Client: A leucine on one of the target's loops sits in the middle of this site, with an aspartate beside it and arginines and lysines around. The target is an MH1 domain-containing protein from Euteleostomi, and the binder is a nanobody, numbered sequentially along its chain.

Target sequence: LRNMSSILPFTPPVVKRLLGWKKSQNGQEEKWCEKAVKSLVKKLKKTGQLDELEKAITTQNCNTKCVTIPRSLDGRLQVSHRKGLPHVIYCRLWRWPDLHSHHELRAIETCEYAFNLKKDEVCVNPYHYQRVETHSVHNKLLQKHTLYCSIFKLGFRVCALIRL

Starting nanobody: QVQLVESGGGLVQAGGSLRLSCTASGRTSSLTTYAWFRQAPGKERDRVSAIDNVDDYTWYHDSVKGRFTISRDNAKNTVYLQMNSLKPEDTAVYYCAAEEERGDDDDDFEVYWGQGTQVTVSS

Consultant: That is the target's Leu73, followed by Asp74 and flanked by Arg71 and Arg76. Every structure and outcome here is computed, not measured by experiment. Each mutant is compared with the incumbent, the best design so far.

Client: The binder's Thr33, in CDR1, rests against the target's Asp74. Say whether T33A raises predicted binding.

Consultant: It doesn't; it lowers it. The nanobody adopts a different pose, with Ala33 against the target's Ile7 and Leu8. Threonine's hydroxyl and methyl may help hold the original arrangement.

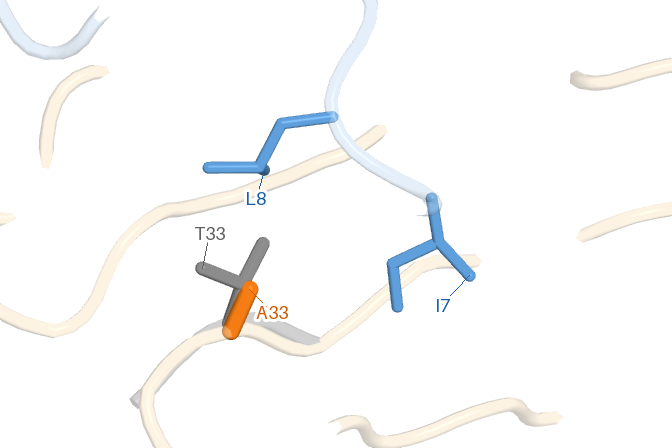
T33A near the target's Ile7 and Leu8, with the old binder laid onto the new pose; old side chains are gray, new ones orange and target residues blue. In every panel, a dashed line is a polar contact in that particular model; the text goes by what most predictions agree on, which may be fewer bonds.

Client: In CDR3, Arg102 hydrogen-bonds to the backbone of the target's Arg76, Gly103 grazes its Gln78, and Asp106 lies against its Leu77. Is predicted binding gained or reduced with R102D, G103P and D106P?

Consultant: Reduced, sharply, and no reliable pose emerges. Two prolines and a charge reversal could reshape the loop, but their effects can't be separated.

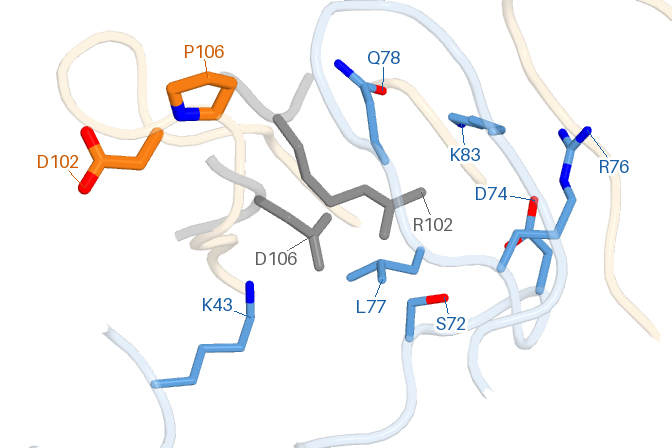
D106P and R102D overlaid on the earlier pose, with the target's Arg76, Leu77 and Gln78.

Client: The binder's Glu99 touches the target's Ser72 and Leu73, hydrogen-bonding to the leucine's backbone, while Val111 just reaches that leucine. Does the E99Q, V111I mutant retain less predicted affinity than the incumbent?

Consultant: No, it holds more, and becomes the incumbent. Gln99 keeps the same contacts without the charge, Ile111 settles against Leu73, and the binder's Phe109 picks up the target's Pro70. Fuller nonpolar cover of the leucine may help, as may shedding a charge beside it.

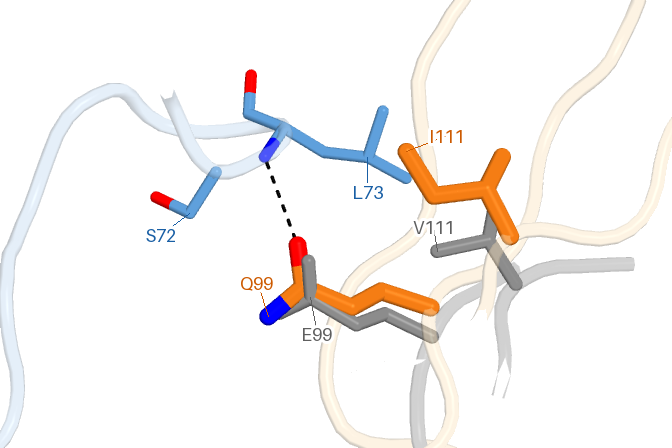
E99Q and V111I beside the target's Ser72 and Leu73.

Client: Thr33 now touches the target's Leu73 and Asp74, Glu101 hydrogen-bonds to its Gln78, and Phe109 covers its Pro70 and Ser72. Do T33H, E101T and F109H make this a better binder in the predictions?

Consultant: No, a much worse one, with no dependable placement. Histidine might crowd position 33 or be too polar at 109, though no single replacement can be blamed.

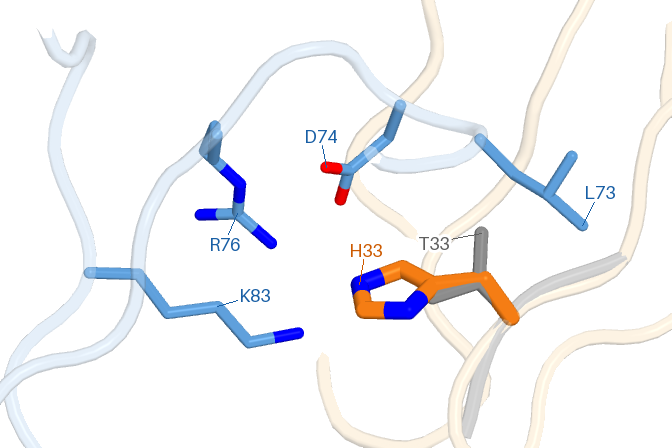
T33H overlaid on the earlier pose, near the target's Leu73 and Asp74.

Client: Asp52, in CDR2, forms salt bridges with the target's Arg76 and Lys83 and sits near its Asp74. Can you tell me whether D52S improves or worsens modelled binding?

Consultant: Improves it, so serine is carried forward. Ser52 only brushes Asp74 and Arg76. Relief from the repulsion between two aspartates apparently outweighs the lost salt bridges.

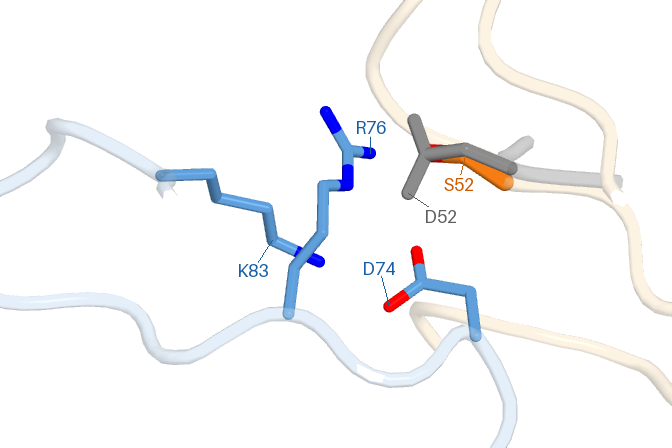
D52S with the target's Asp74, Arg76 and Lys83.

Client: The binder's Ser29 and Ser30 have no lasting contact, and Asp107 now just skims the target's Ser39 and Lys43. Say whether S29F, S30G and D107N raise predicted binding.

Consultant: They don't; binding is about flat, and the incumbent stays. Phe29 and Gly30 remain off the interface. Asn107 reaches the target's Leu77, but that brings no net gain in this combination.

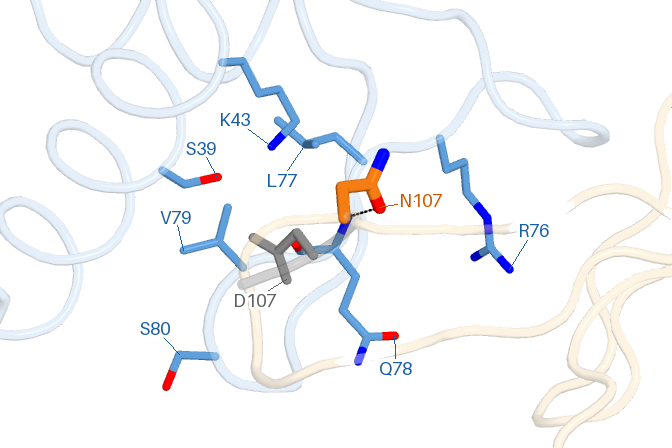
D107N among the target's Ser39, Lys43, Leu77 and Gln78.

Client: Thr33 still meets the target's Leu73 and Asp74, and Asp107 skims its helix at Ser39 and Lys43. Is predicted binding gained or reduced with T33A plus D107N?

Consultant: Greatly reduced. Asn107 again finds Leu77, while Ala33 loses Asp74 and hardly reaches Leu73. Since the last mutant tolerated the asparagine, the shortened side chain at 33 is the likelier cause.

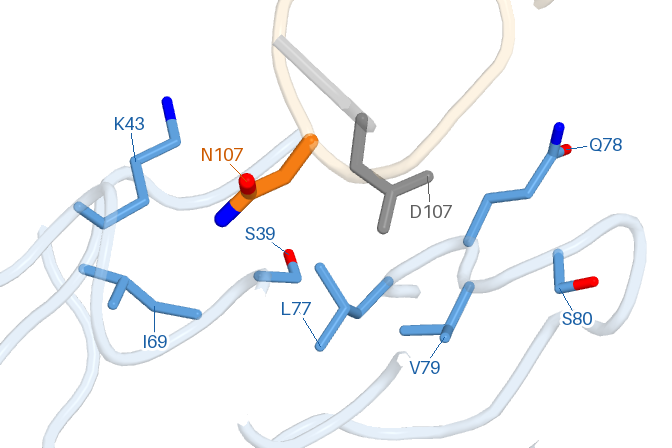
D107N in this mutant, near the target's Lys43, Leu77 and Gln78.

Client: The binder's Val54 grazes the target's Lys83, and Asp106 and Asp107 graze its Ser39 and Lys43. Does the V54N, D106P, D107N mutant retain less predicted affinity than the incumbent?

Consultant: No, it holds more, and takes over. Pro106 lies against the target's Gln78. Asn107 touches Leu77 and hydrogen-bonds to the backbone of Gln78, while its own backbone bonds to Lys43. Asn54 stays peripheral, and the binder's Arg47 loses its hydrogen bond to the backbone of the target's Ser72. Proline may stiffen CDR3 in a shape that presents the asparagine well, but the credit belongs to the set.

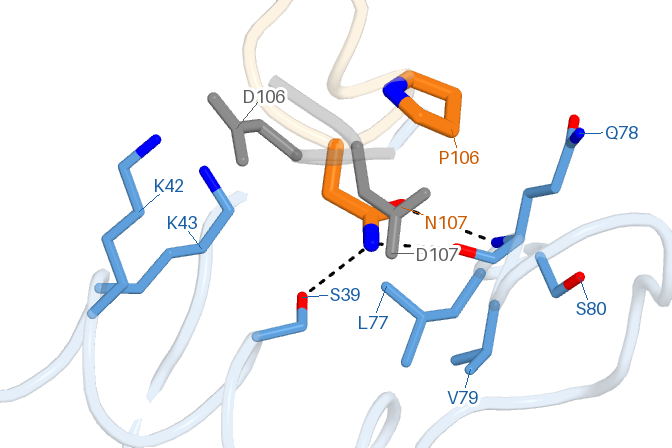
D107N and D106P beside the target's Lys43, Leu77 and Gln78.

Client: In this incumbent too, Thr33 sits against the target's Leu73 and Asp74. Does T33A alone make it a better binder in the predictions?

Consultant: No, a far worse one, without a credible pose. This isolates the replacement: alanine seems too small to fill the space against those two residues, and it has no hydroxyl to offer.

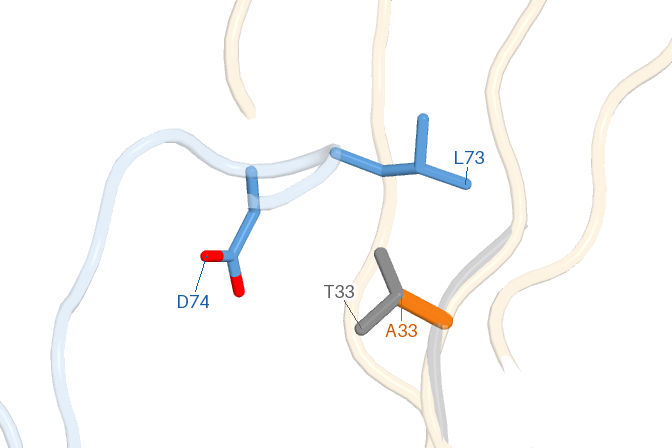
T33A overlaid on the earlier pose, with the target's Leu73 and Asp74.

Client: Around that same threonine, Ser30 makes no regular contact and Tyr34 brushes the target's Leu73. Can you tell me whether S30G, T33A and Y34M improve or worsen modelled binding?

Consultant: They worsen it greatly, and the pose is uncertain. T33A alone does as much, so this says little about its companions except that they don't rescue it.

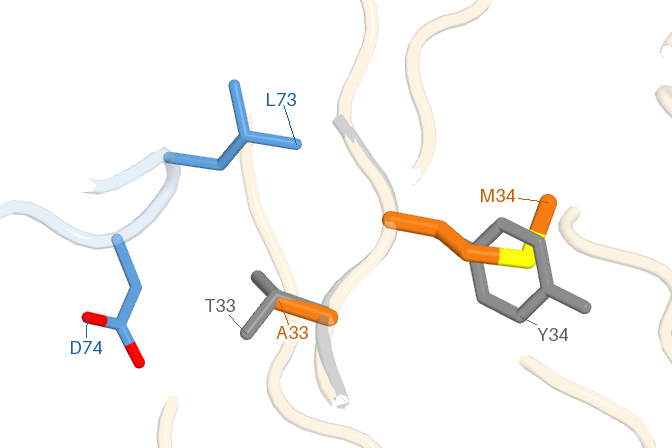
T33A and Y34M overlaid on the earlier pose, near the target's Leu73 and Asp74.

Client: The binder's Asp55 forms a salt bridge with the target's Arg76, and Ala97 touches its Leu73. Say whether D55F with A97Y raises predicted binding.

Consultant: It doesn't; it lowers it steeply, leaving no trustworthy complex. Phenylalanine cannot keep the salt bridge, and tyrosine probably overfills the space beside the leucine. Either could be responsible.

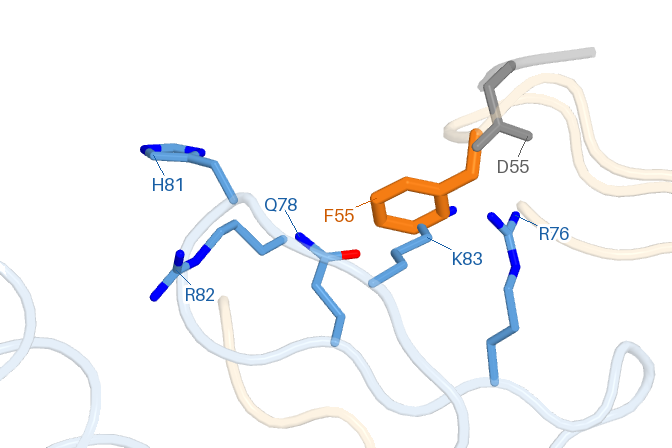
D55F overlaid on the earlier pose, near the target's Arg76 and Lys83.

Client: The binder's Glu100 and Arg102 have no consistent contact in the incumbent, whereas Thr33 has the target's Leu73 and Asp74. Is predicted binding gained or reduced with T33A, E100R and R102D?

Consultant: Heavily reduced, with no convincing pose. Losing the threonine is explanation enough, so the two charge reversals can't be judged.

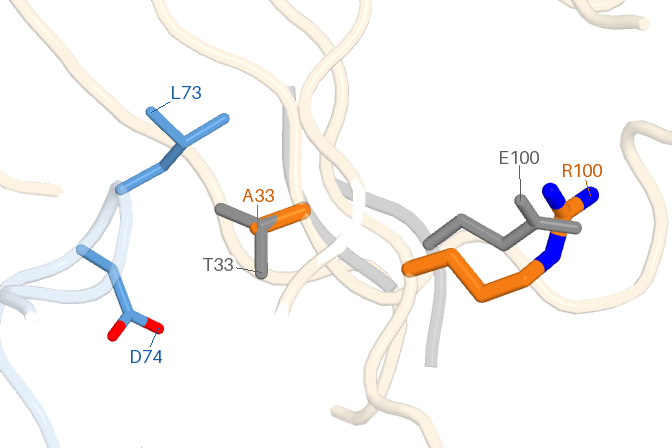
T33A and E100R overlaid on the earlier pose, with the target's Leu73 and Asp74.

Client: Neither Thr32 nor Glu101 of the binder now keeps hold of the target. Does the T32S, E101S mutant retain less predicted affinity than the incumbent?

Consultant: No, it retains about the same, and isn't adopted. Neither serine engages the target, so there is presumably little to gain or lose.

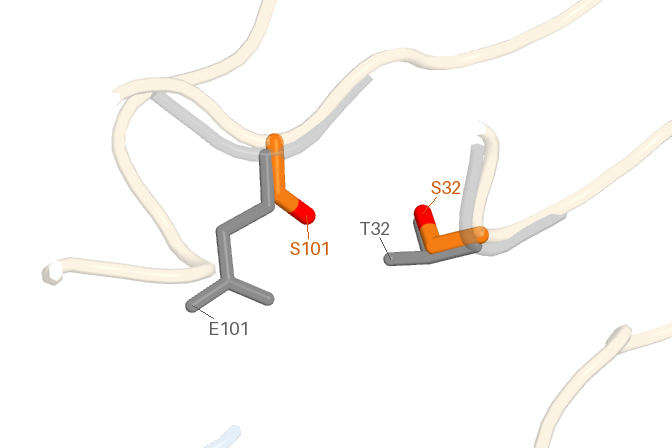
T32S and E101S, with no target residue close enough to draw.

Client: The binder's Tyr34 and Ala98 lightly touch the target's Leu73, and Phe109 spans its Pro70, Arg71 and Ser72. Do Y34R, A98V and F109G make a better binder in the predictions?

Consultant: No, a much worse one, whose placement is unresolved. Glycine removes the whole ring from that stretch of target, a plausible cause, though the added charge and bulk at 34 and 98 could also disturb the nanobody.

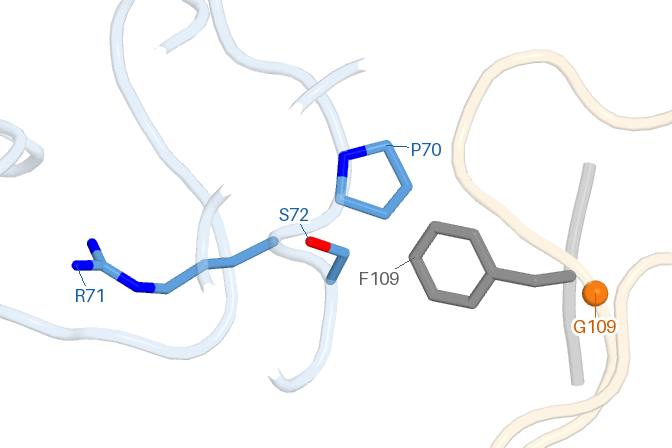
F109G overlaid on the earlier pose, with the target's Pro70, Arg71 and Ser72.

Client: Tyr57 lies against the target's Asp74 and Arg76, Ala98 brushes its Leu73, and Gln99 touches its Ser72 and Leu73, bonding to the leucine's backbone. Can you tell me whether Y57F, A98L and Q99G improve or worsen modelled binding?

Consultant: They worsen it severely, and no pose is reliable. Glycine removes the side chain that lines the target's loop, which I suspect most, but the lost hydroxyl at 57 and the bulk at 98 may contribute.

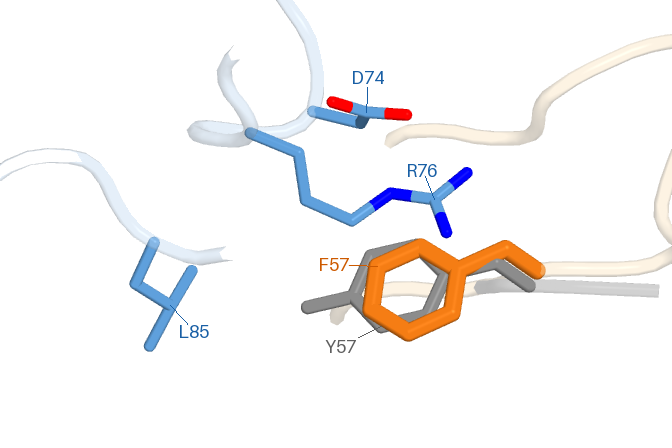
Y57F overlaid on the earlier pose, near the target's Asp74 and Arg76.

Client: Take Phe109 alone, lying across the target's Pro70, Arg71 and Ser72. Say whether F109L raises predicted binding.

Consultant: It doesn't; it lowers it. Leu109 keeps only Ser72, and the binder's Pro106 loses the target's Gln78. A broad, nonpolar ring seems to cover this stretch and brace CDR3 better, which also fits the histidine and glycine mutants.

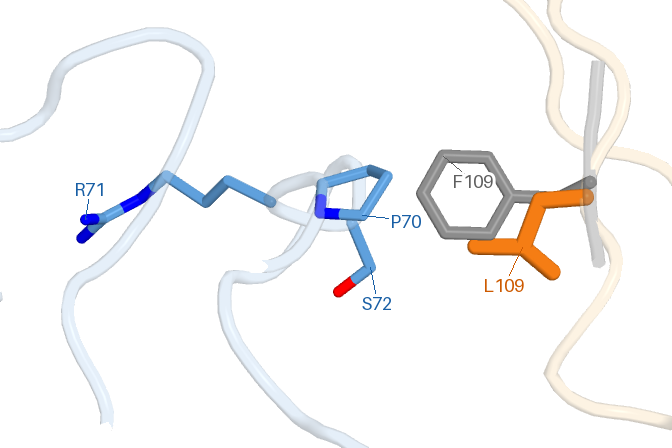
F109L beside the target's Pro70, Arg71 and Ser72.

Client: The binder's Leu31 has no lasting contact, and Tyr34 just reaches the target's Leu73. Is predicted binding gained or reduced with L31I and Y34M?

Consultant: Neither; it's essentially unchanged, so the incumbent stands. Ile31 stays clear of the target and Met34 touches Leu73 just as lightly. This supports blaming T33A in the earlier mutant containing Y34M.

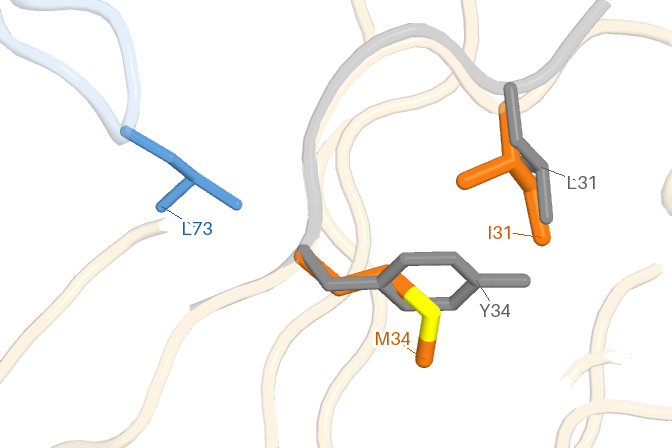
Y34M and L31I, with the target's Leu73.

Client: The binder's Thr32 has no regular partner on the target. Does the T32S mutant retain less predicted affinity than the incumbent?

Consultant: No, it retains about the same, and isn't kept. Ser32 makes no lasting contact either, so the missing methyl probably matters little, in contrast to trimming the threonine next door.

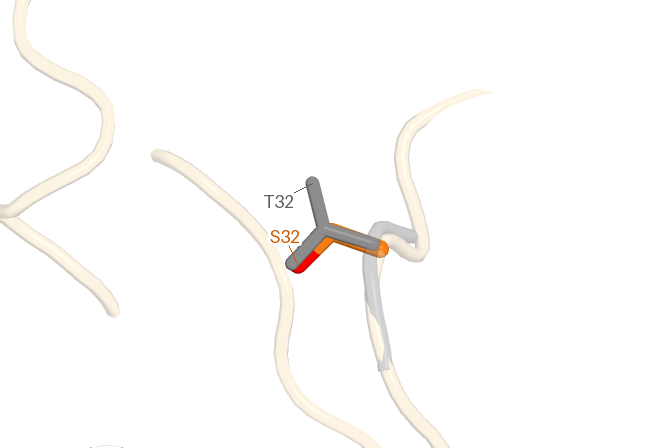
T32S, with no target residue near enough to show.

Client: Which design is best overall?

Consultant: The one carrying D52S, V54N, E99Q, D106P, D107N and V111I. Its predicted binding is far better than the starting nanobody's, and its interface is modelled with confidence.

Final nanobody: QVQLVESGGGLVQAGGSLRLSCTASGRTSSLTTYAWFRQAPGKERDRVSAISNNDDYTWYHDSVKGRFTISRDNAKNTVYLQMNSLKPEDTAVYYCAAQEERGDDPNDFEIYWGQGTQVTVSS

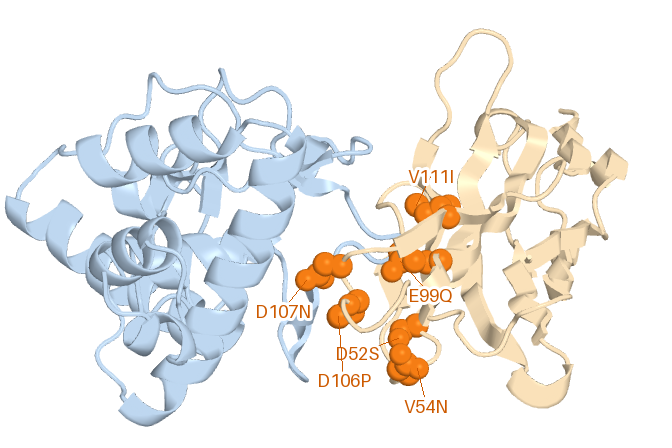
The final complex, with the target pale blue, the binder pale orange and side chains that differ from the start as orange spheres.

Client: What does this target want from a binder?

Consultant: The predictions favor a close, largely nonpolar pocket for its Leu73, built from the binder's Thr33, Ala35, Phe37, Ala97 and Ile111, with Gln99 hydrogen-bonding to the leucine's backbone. Single replacements support threonine at 33, phenylalanine at 109 across the target's Pro70 to Ser72, and a small neutral residue at 52 near its Asp74. Pro106 and Asn107, favored as part of a set, engage the target's Leu77 and Gln78.

Around the rim, the binder's Asp55, Asp105 and Arg47 pair with the target's Arg76, Lys42 and Asp120, respectively. Its Tyr57 covers the target's Asp74 and Arg76, and its Trp59 and His61 meet the target's Lys118. None of these is tested alone.

The predictions argue against shrinking Thr33, losing the ring at 109, or placing an acid beside the target's Asp74, even one that makes salt bridges. Bulk at binder positions 97 and 98 and glycine at 99 are suspect, though only from combined replacements, while the changes tried at 29 to 32 appear to offer little.